Client: How does an antibody grip a mostly helical surface where greasy side chains lie among charged ones, covering the former without stranding the latter? My target is the phage-derived Gp49-like protein (DUF891) from Actinomycetota.

Target: MADRKKSRRKPEHIDIISDVGWTVELEPEVEEWLDTLSPKEFALTLPHIERLAEQGNRLRMPASKPLGDGLFELRFDLGPVAQRVPFFFTTGRRIVLLTVFHKQRMNERTEINRARATMARCIDEGHTAEED

Starting Fv: VH: QVQLVQSGAEVKKPGASVKVSCKGSGYTSTLYIIHWVRQAPGQRLEWIGEIVPFISFKKYNQKFKGRVTLTVDISASTAYMELSSLRSEDTAVYYCAREDFISPDDLKEIWGQGTLVTVSS VL: DVVMTQSPLSLPVTPGEPASISCRSSQSLLSIYGNTDLNWYLQKPGQSPQLLIYGVSNRASGVPDRFSGSGSGTDFTLKISRVEAEDVGVYYCMQATFTPSTFGQGTKVEIK

Predicted structure:
Amino acid sequence: MADRKKSRRKPEHIDIISDVGWTVELEPEVEEWLDTLSPKEFALTLPHIERLAEQGNRLRMPASKPLGDGLFELRFDLGPVAQRVPFFFTTGRRIVLLTVFHKQRMNERTEINRARATMARCIDEGHTAEED
Amino acid sequence: QVQLVQSGAEVKKPGASVKVSCKGSGYTSTLYIIHWVRQAPGQRLEWIGEIVPFISFKKYNQKFKGRVTLTVDISASTAYMELSSLRSEDTAVYYCAREDFISPDDLKEIWGQGTLVTVSS
Amino acid sequence: DVVMTQSPLSLPVTPGEPASISCRSSQSLLSIYGNTDLNWYLQKPGQSPQLLIYGVSNRASGVPDRFSGSGSGTDFTLKISRVEAEDVGVYYCMQATFTPSTFGQGTKVEIK
């Protein structure tokens, strides 16, 4: 069990400024992950988040994969790592990035289930859409 | 050509706050990071934190967390660093630096001229 | 925090001679993403720092080819193949692989 004592928190607010864009919000896990990236790794990651914010539900495979029940997965490579960032759309043209994991042969189902649990908690707590 | 112009030198008493501005001009990209770095007299450079204005993302050196606030006014092309509860050891030249990403092979980084902050009782 | 240690701390040079500066980190700078974000900066007298080398060996725009960087893991080197008078100043290595980014002590290069 991770030694995190933090209560469940609202997703951090990130506004990706675009002409027709969606607002992107981060669950704490995604924010912590971005904090671990070097400036180069962050710069390689940002365009993928920006494209998601600009295109929203129009973003298609291979960049965005539907996982069922409103869950989607942002997909890109970061060096040798196949990066996966589950997300969902919510009211007010908001996108919430839920969790982050590397694609591996043996762990994908567990990661998808973890993302669903995170999505459920986010919805139950009324984050983002009700703050507008 | 991109330039960063910082606000002028400041003299502060212990316990006060200072807010340094960093105004950019000549932008060619919307994907950039603003870093803040300081250099105390005779000391090495010390990274304070960074902000990504486009998404309002911030990272802080834990040494300064709780005392430093990074902000950006995108419409004014100006980044700000506010340092509170000043101590004499905060006397330093404070720099902003802009890191532009045009492509992985075309990193550009420019620095402001520096802002001397003197904390004296 | 990752500690960066430079050697030498002072480096008197004659123009036209080569110079070499070592930088060592307290842990490997190779990320799980395969990046090594080790940079070199020059701070000329009275000026702001300027980026010379990023990612171990990549010259920043406008940096002369007499500057080169190399290394891996924990050991890195900046070389100047032929020092010129305008190369005087303090050279810093900096790692950005891990937060917080950290700098070496600096190496003062001066003409003698």

Consultant: Every structure and binding effect here is computed, not measured. Each round is compared with the baseline, the best design so far. Numbering runs sequentially along each chain, and binder residues are marked VH or VL.

Client: Is VH H35L with VL Y33H tolerated without loss of affinity?

Consultant: No, predicted affinity falls. VL Y33, in CDR-L1, hydrogen-bonds to target W33 and lies against L37, E41, L78 and V81, while VH H35 only grazes target P39. The variant cannot be placed reliably. A smaller ring may cover that patch poorly, but either replacement could be responsible.

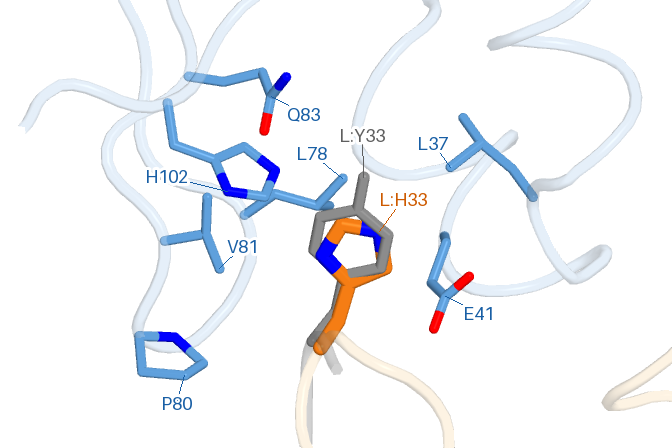
VL Y33H laid onto the baseline pose, with the old side chain gray, the new one orange, and target residues including L37, E41 and V81 blue. Each close-up shows one of several predicted models, with close polar atoms joined by dashes; the description keeps to bonds found in a majority of the models.

Client: Is VH H35F with VL Y33K expected to increase affinity?

Consultant: No, a decrease is expected, and the binding geometry is uncertain. Lysine plausibly suits the target's leucines and valine less than an aromatic ring does, though its effect cannot be separated from the VH change.

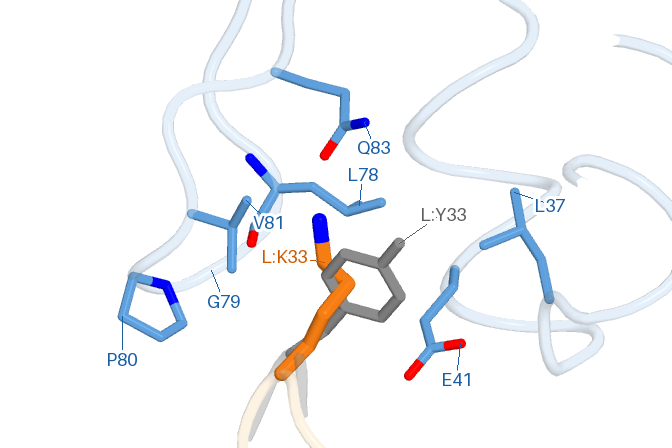
VL Y33K laid onto the baseline pose, near target L37, E41 and L78.

Client: Sort VL Y33F with VL A96T: stronger binder, weaker binder or no change?

Consultant: Weaker binder, by prediction. Phenylalanine lacks the hydroxyl for bonding to target W33, and threonine might crowd target P39, where the CDR-L3 alanine rests. Without a dependable structure, both ideas are inferences.

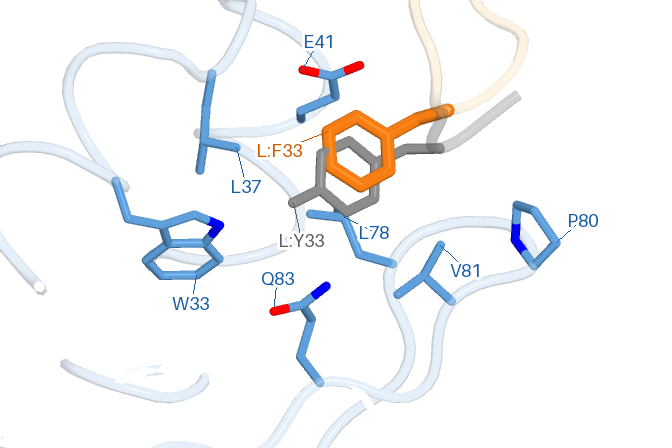
VL Y33F beside target W33, L37 and E41.

Client: Could you tell me how binding shifts, if at all, with VH F54W plus VL S31F?

Consultant: Predicted binding shifts downward. VH F54, in CDR-H2, touches target I16, I17 and E50, and VL S31 hydrogen-bonds to target E41. Both replacements add bulk, and one removes that bond's donor. Either might explain the loss, but the new contacts are unresolved.

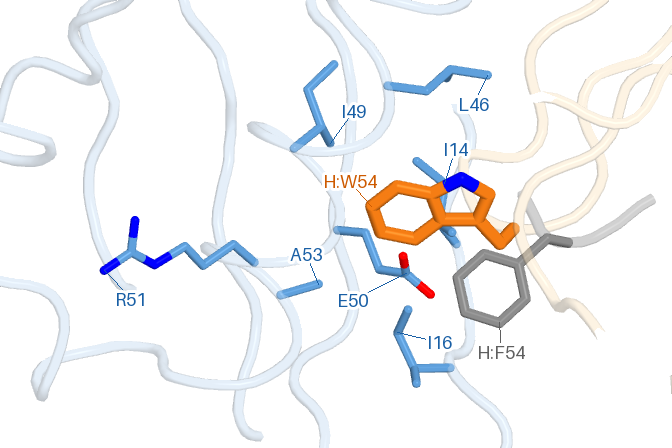
VH F54W near target I16, L46, I49 and E50.

Client: Does VL Y33F alone help or hurt?

Consultant: It hurts predicted binding and leaves no trustworthy pose. Only the hydroxyl is removed, which suggests that a bare phenyl ring is insufficient here and that tyrosine's bond to target W33 contributes.

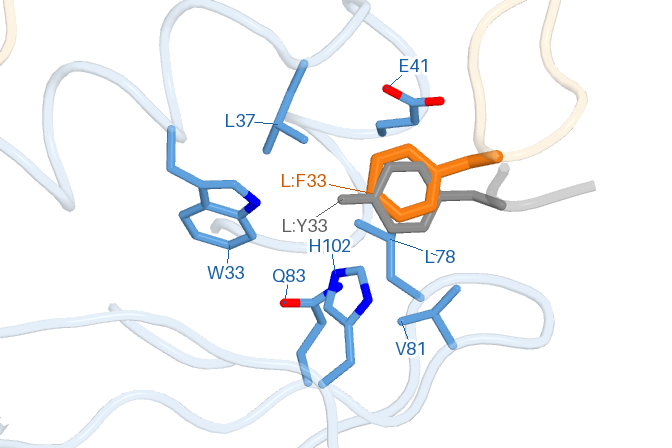
VL Y33F among target W33, L78 and V81.

Client: Is VH F57L with VL T97S tolerated?

Consultant: No, modelled affinity is lost, so the starting design remains the baseline. VH F57 nestles against target L34, D35 and F42, whereas VL T97 merely brushes target T36 and S38. Losing the ring seems the likelier cause, but the changes are paired and the variant's placement is doubtful.

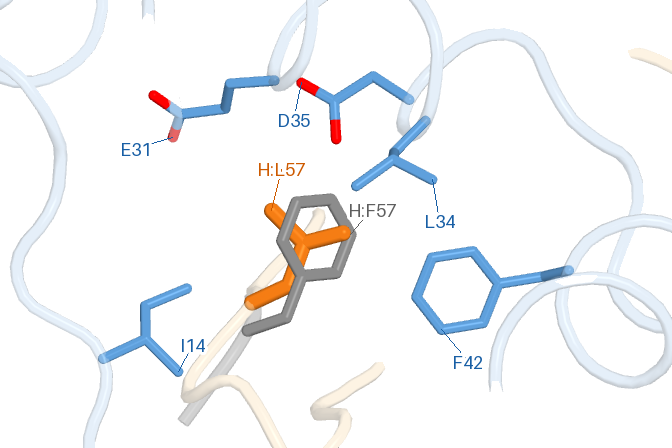
VH F57L beside target L34, D35 and F42.

Client: Should VL Y33V with VL T99R increase affinity?

Consultant: No, a decrease is expected. Valine probably cannot span the patch that tyrosine covers. VL T99 only skims target D35, and although arginine could in principle pair with that acid, no reliable structure shows it doing so.

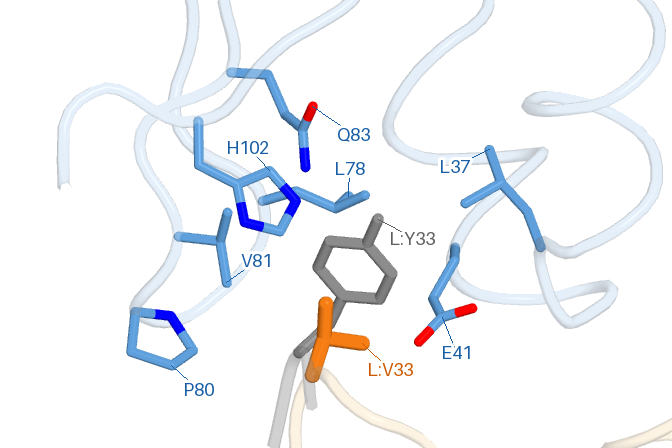
VL Y33V near target L37, L78 and V81.

Client: Where does VH S56N with VH L107W belong: stronger, weaker or unchanged?

Consultant: A far stronger predicted binder, and the new baseline. Neither original residue holds a steady target contact. Afterwards VH N56 just reaches target D15, and VH W107, in CDR-H3, still has no consistent partner. These contacts do not explain so large a gain.

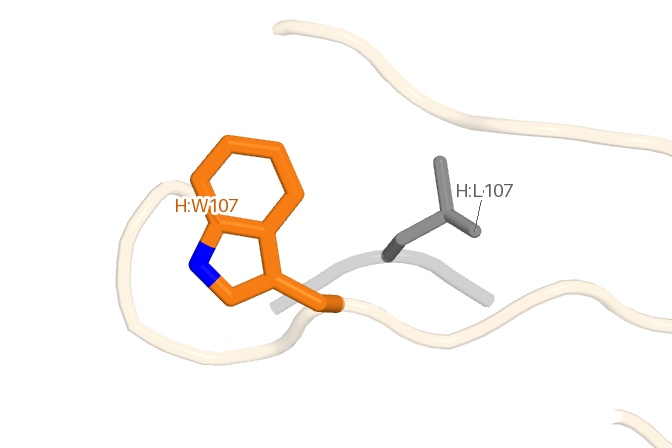
VH L107W, with no target residue close enough to be drawn.

Client: How does binding shift with VH F54Y?

Consultant: Upward in the prediction, so tyrosine is carried forward. In the baseline, VH F54 shares a backbone hydrogen bond with target I17 and leans on L46 and E50. Tyrosine keeps no steady contact, while VH L31 loses target E50 and VL A96 loses target P39. The contacts leave this improvement unexplained too.

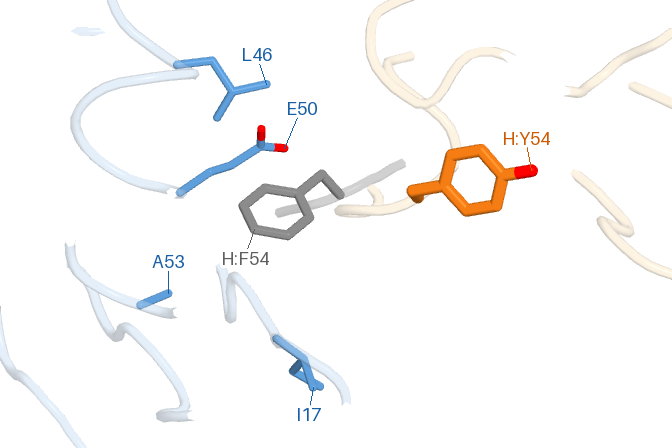
VH F54Y near target I17, L46 and E50.

Client: Does VH E99L with VL D37S help or hurt?

Consultant: It helps computed binding, and both join the baseline. Serine keeps the aspartate's hydrogen bond to target S38 without holding a negative charge near target E41. VH position 99 grazes target P39 before and after. Elsewhere, VH D105 gains a salt bridge to target K40, and VL A96 regains target P39. Relief of repulsion is a reasonable reading, though neither replacement is tested alone.

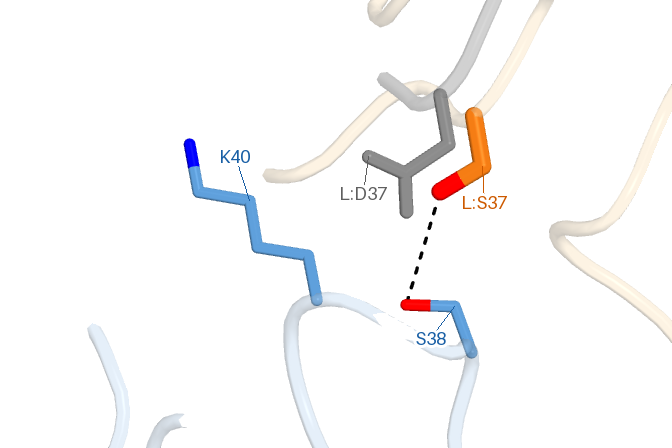
VL D37S beside target S38 and K40.

Client: Is VH L31I with VL S31T tolerated without loss of affinity?

Consultant: No, predicted affinity drops sharply, and the pair is dropped. VH L31, in CDR-H1, rests on target A43, and VL S31 bonds to target E41. Both replacements look conservative but branch next to the backbone, which may disturb a close fit. No credible pose is available to check that.

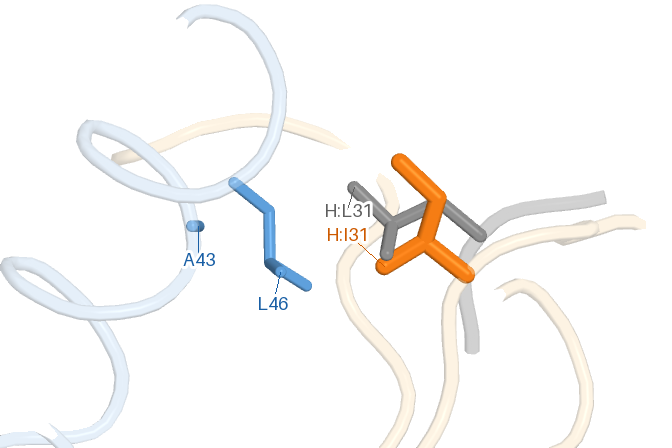
VH L31I near target A43 and L46.

Client: Is VH F101I expected to increase affinity?

Consultant: No, essentially no change is expected, so phenylalanine stays. Both side chains sit against target P39 and A43, suggesting that this CDR-H3 position needs hydrophobic bulk more than aromaticity.

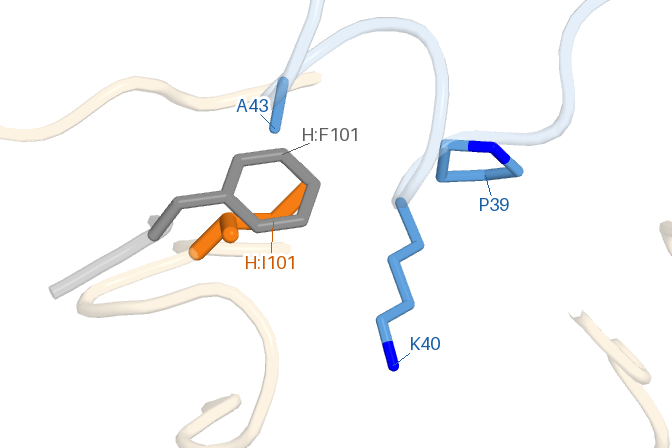
VH F101I beside target P39, K40 and A43.

Client: Sort VH Y54L with VL Y33W: stronger, weaker or no change?

Consultant: Stronger, as modelled, and both are kept. VH position 54 trades its packing and backbone bond with target I17, present in the current baseline, for L46, I49 and E50. The VL tryptophan gives up tyrosine's hydrogen bond but retains its other neighbours and also presses against target W33 and Q83, so a broader ring may compensate.

The pose also shifts in this round. VH T30 now bonds to target E50 and VH L31 reaches target P47 and E50, while VH I33 leaves target P39 and VH I55 leaves target I14 and F42. The credit belongs to the pair.

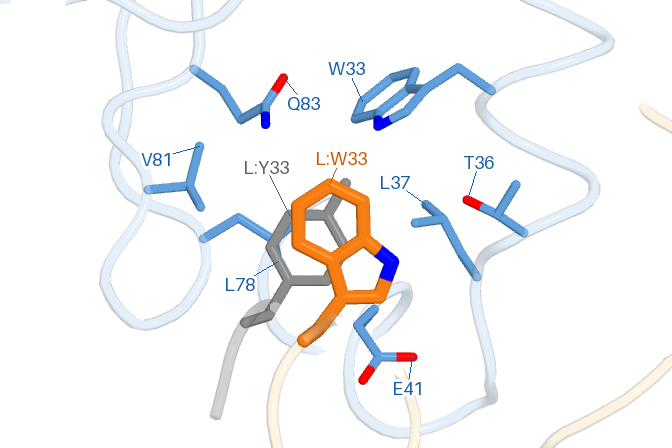
VL Y33W among target W33, L37, L78, V81 and Q83.

Client: How does binding shift, if at all, with VL S31H?

Consultant: It is predicted to shift downward, so serine stays. Histidine keeps the bond to target E41 and adds one to the target T36 backbone, and VL W33 picks up target P80. However, VH K59 loses its bonds to the backbone of target D35 and L37, and VH I55 loses target L34. The local gain apparently costs more elsewhere.

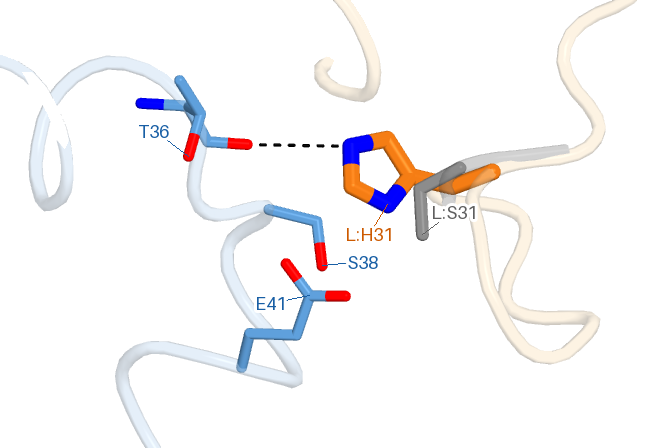
VL S31H near target T36, S38 and E41.

Client: Which design comes out best overall?

Consultant: The one carrying VH F54L, S56N, E99L and L107W with VL Y33W and D37S. Its predicted binding is far better than the start's, and its interface is modelled with confidence.

Sequence: VH: QVQLVQSGAEVKKPGASVKVSCKGSGYTSTLYIIHWVRQAPGQRLEWIGEIVPLINFKKYNQKFKGRVTLTVDISASTAYMELSSLRSEDTAVYYCARLDFISPDDWKEIWGQGTLVTVSS VL: DVVMTQSPLSLPVTPGEPASISCRSSQSLLSIWGNTSLNWYLQKPGQSPQLLIYGVSNRASGVPDRFSGSGSGTDFTLKISRVEAEDVGVYYCMQATFTPSTFGQGTKVEIK

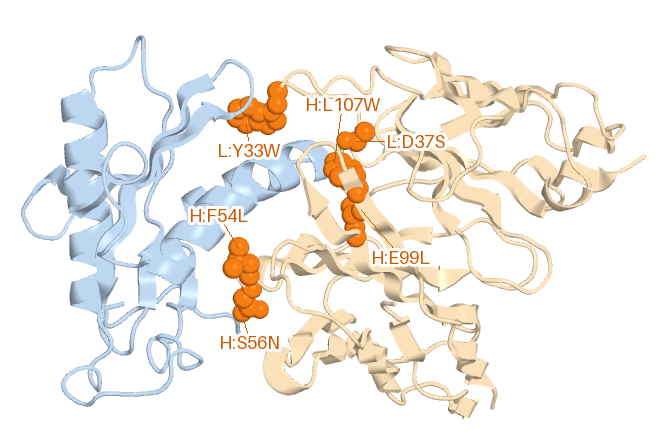
The whole final complex, with the target pale blue, the binder pale orange and side chains that differ from the start as orange spheres.

Client: So what does this target want from a binder?

Consultant: The predictions favor hydrophobic cover over its helices. VH L31, V52, L54, I55 and F57 spread across target L34, F42, L46 and I49. VH L99, F101 and W107, which does make contact in the final complex, gather around target P39, with isoleucine serving about equally at VH 101. VL position 33 appears to prefer a large aromatic, tryptophan or tyrosine.

They also favor well-matched polar partners: small, neutral VL S31, N35 and S37 for target E41 and S38, VH D105 for target K40, VH T30 for target E50, and VH K59 for the target backbone at D35 and L37.

They disfavor phenylalanine at VL 33 and histidine at VL 31. Less certainly, since the evidence comes from paired replacements, they argue against other smaller residues at VL 33, other larger ones at VL 31, losing the ring at VH 57, and placing an acid beside target E41.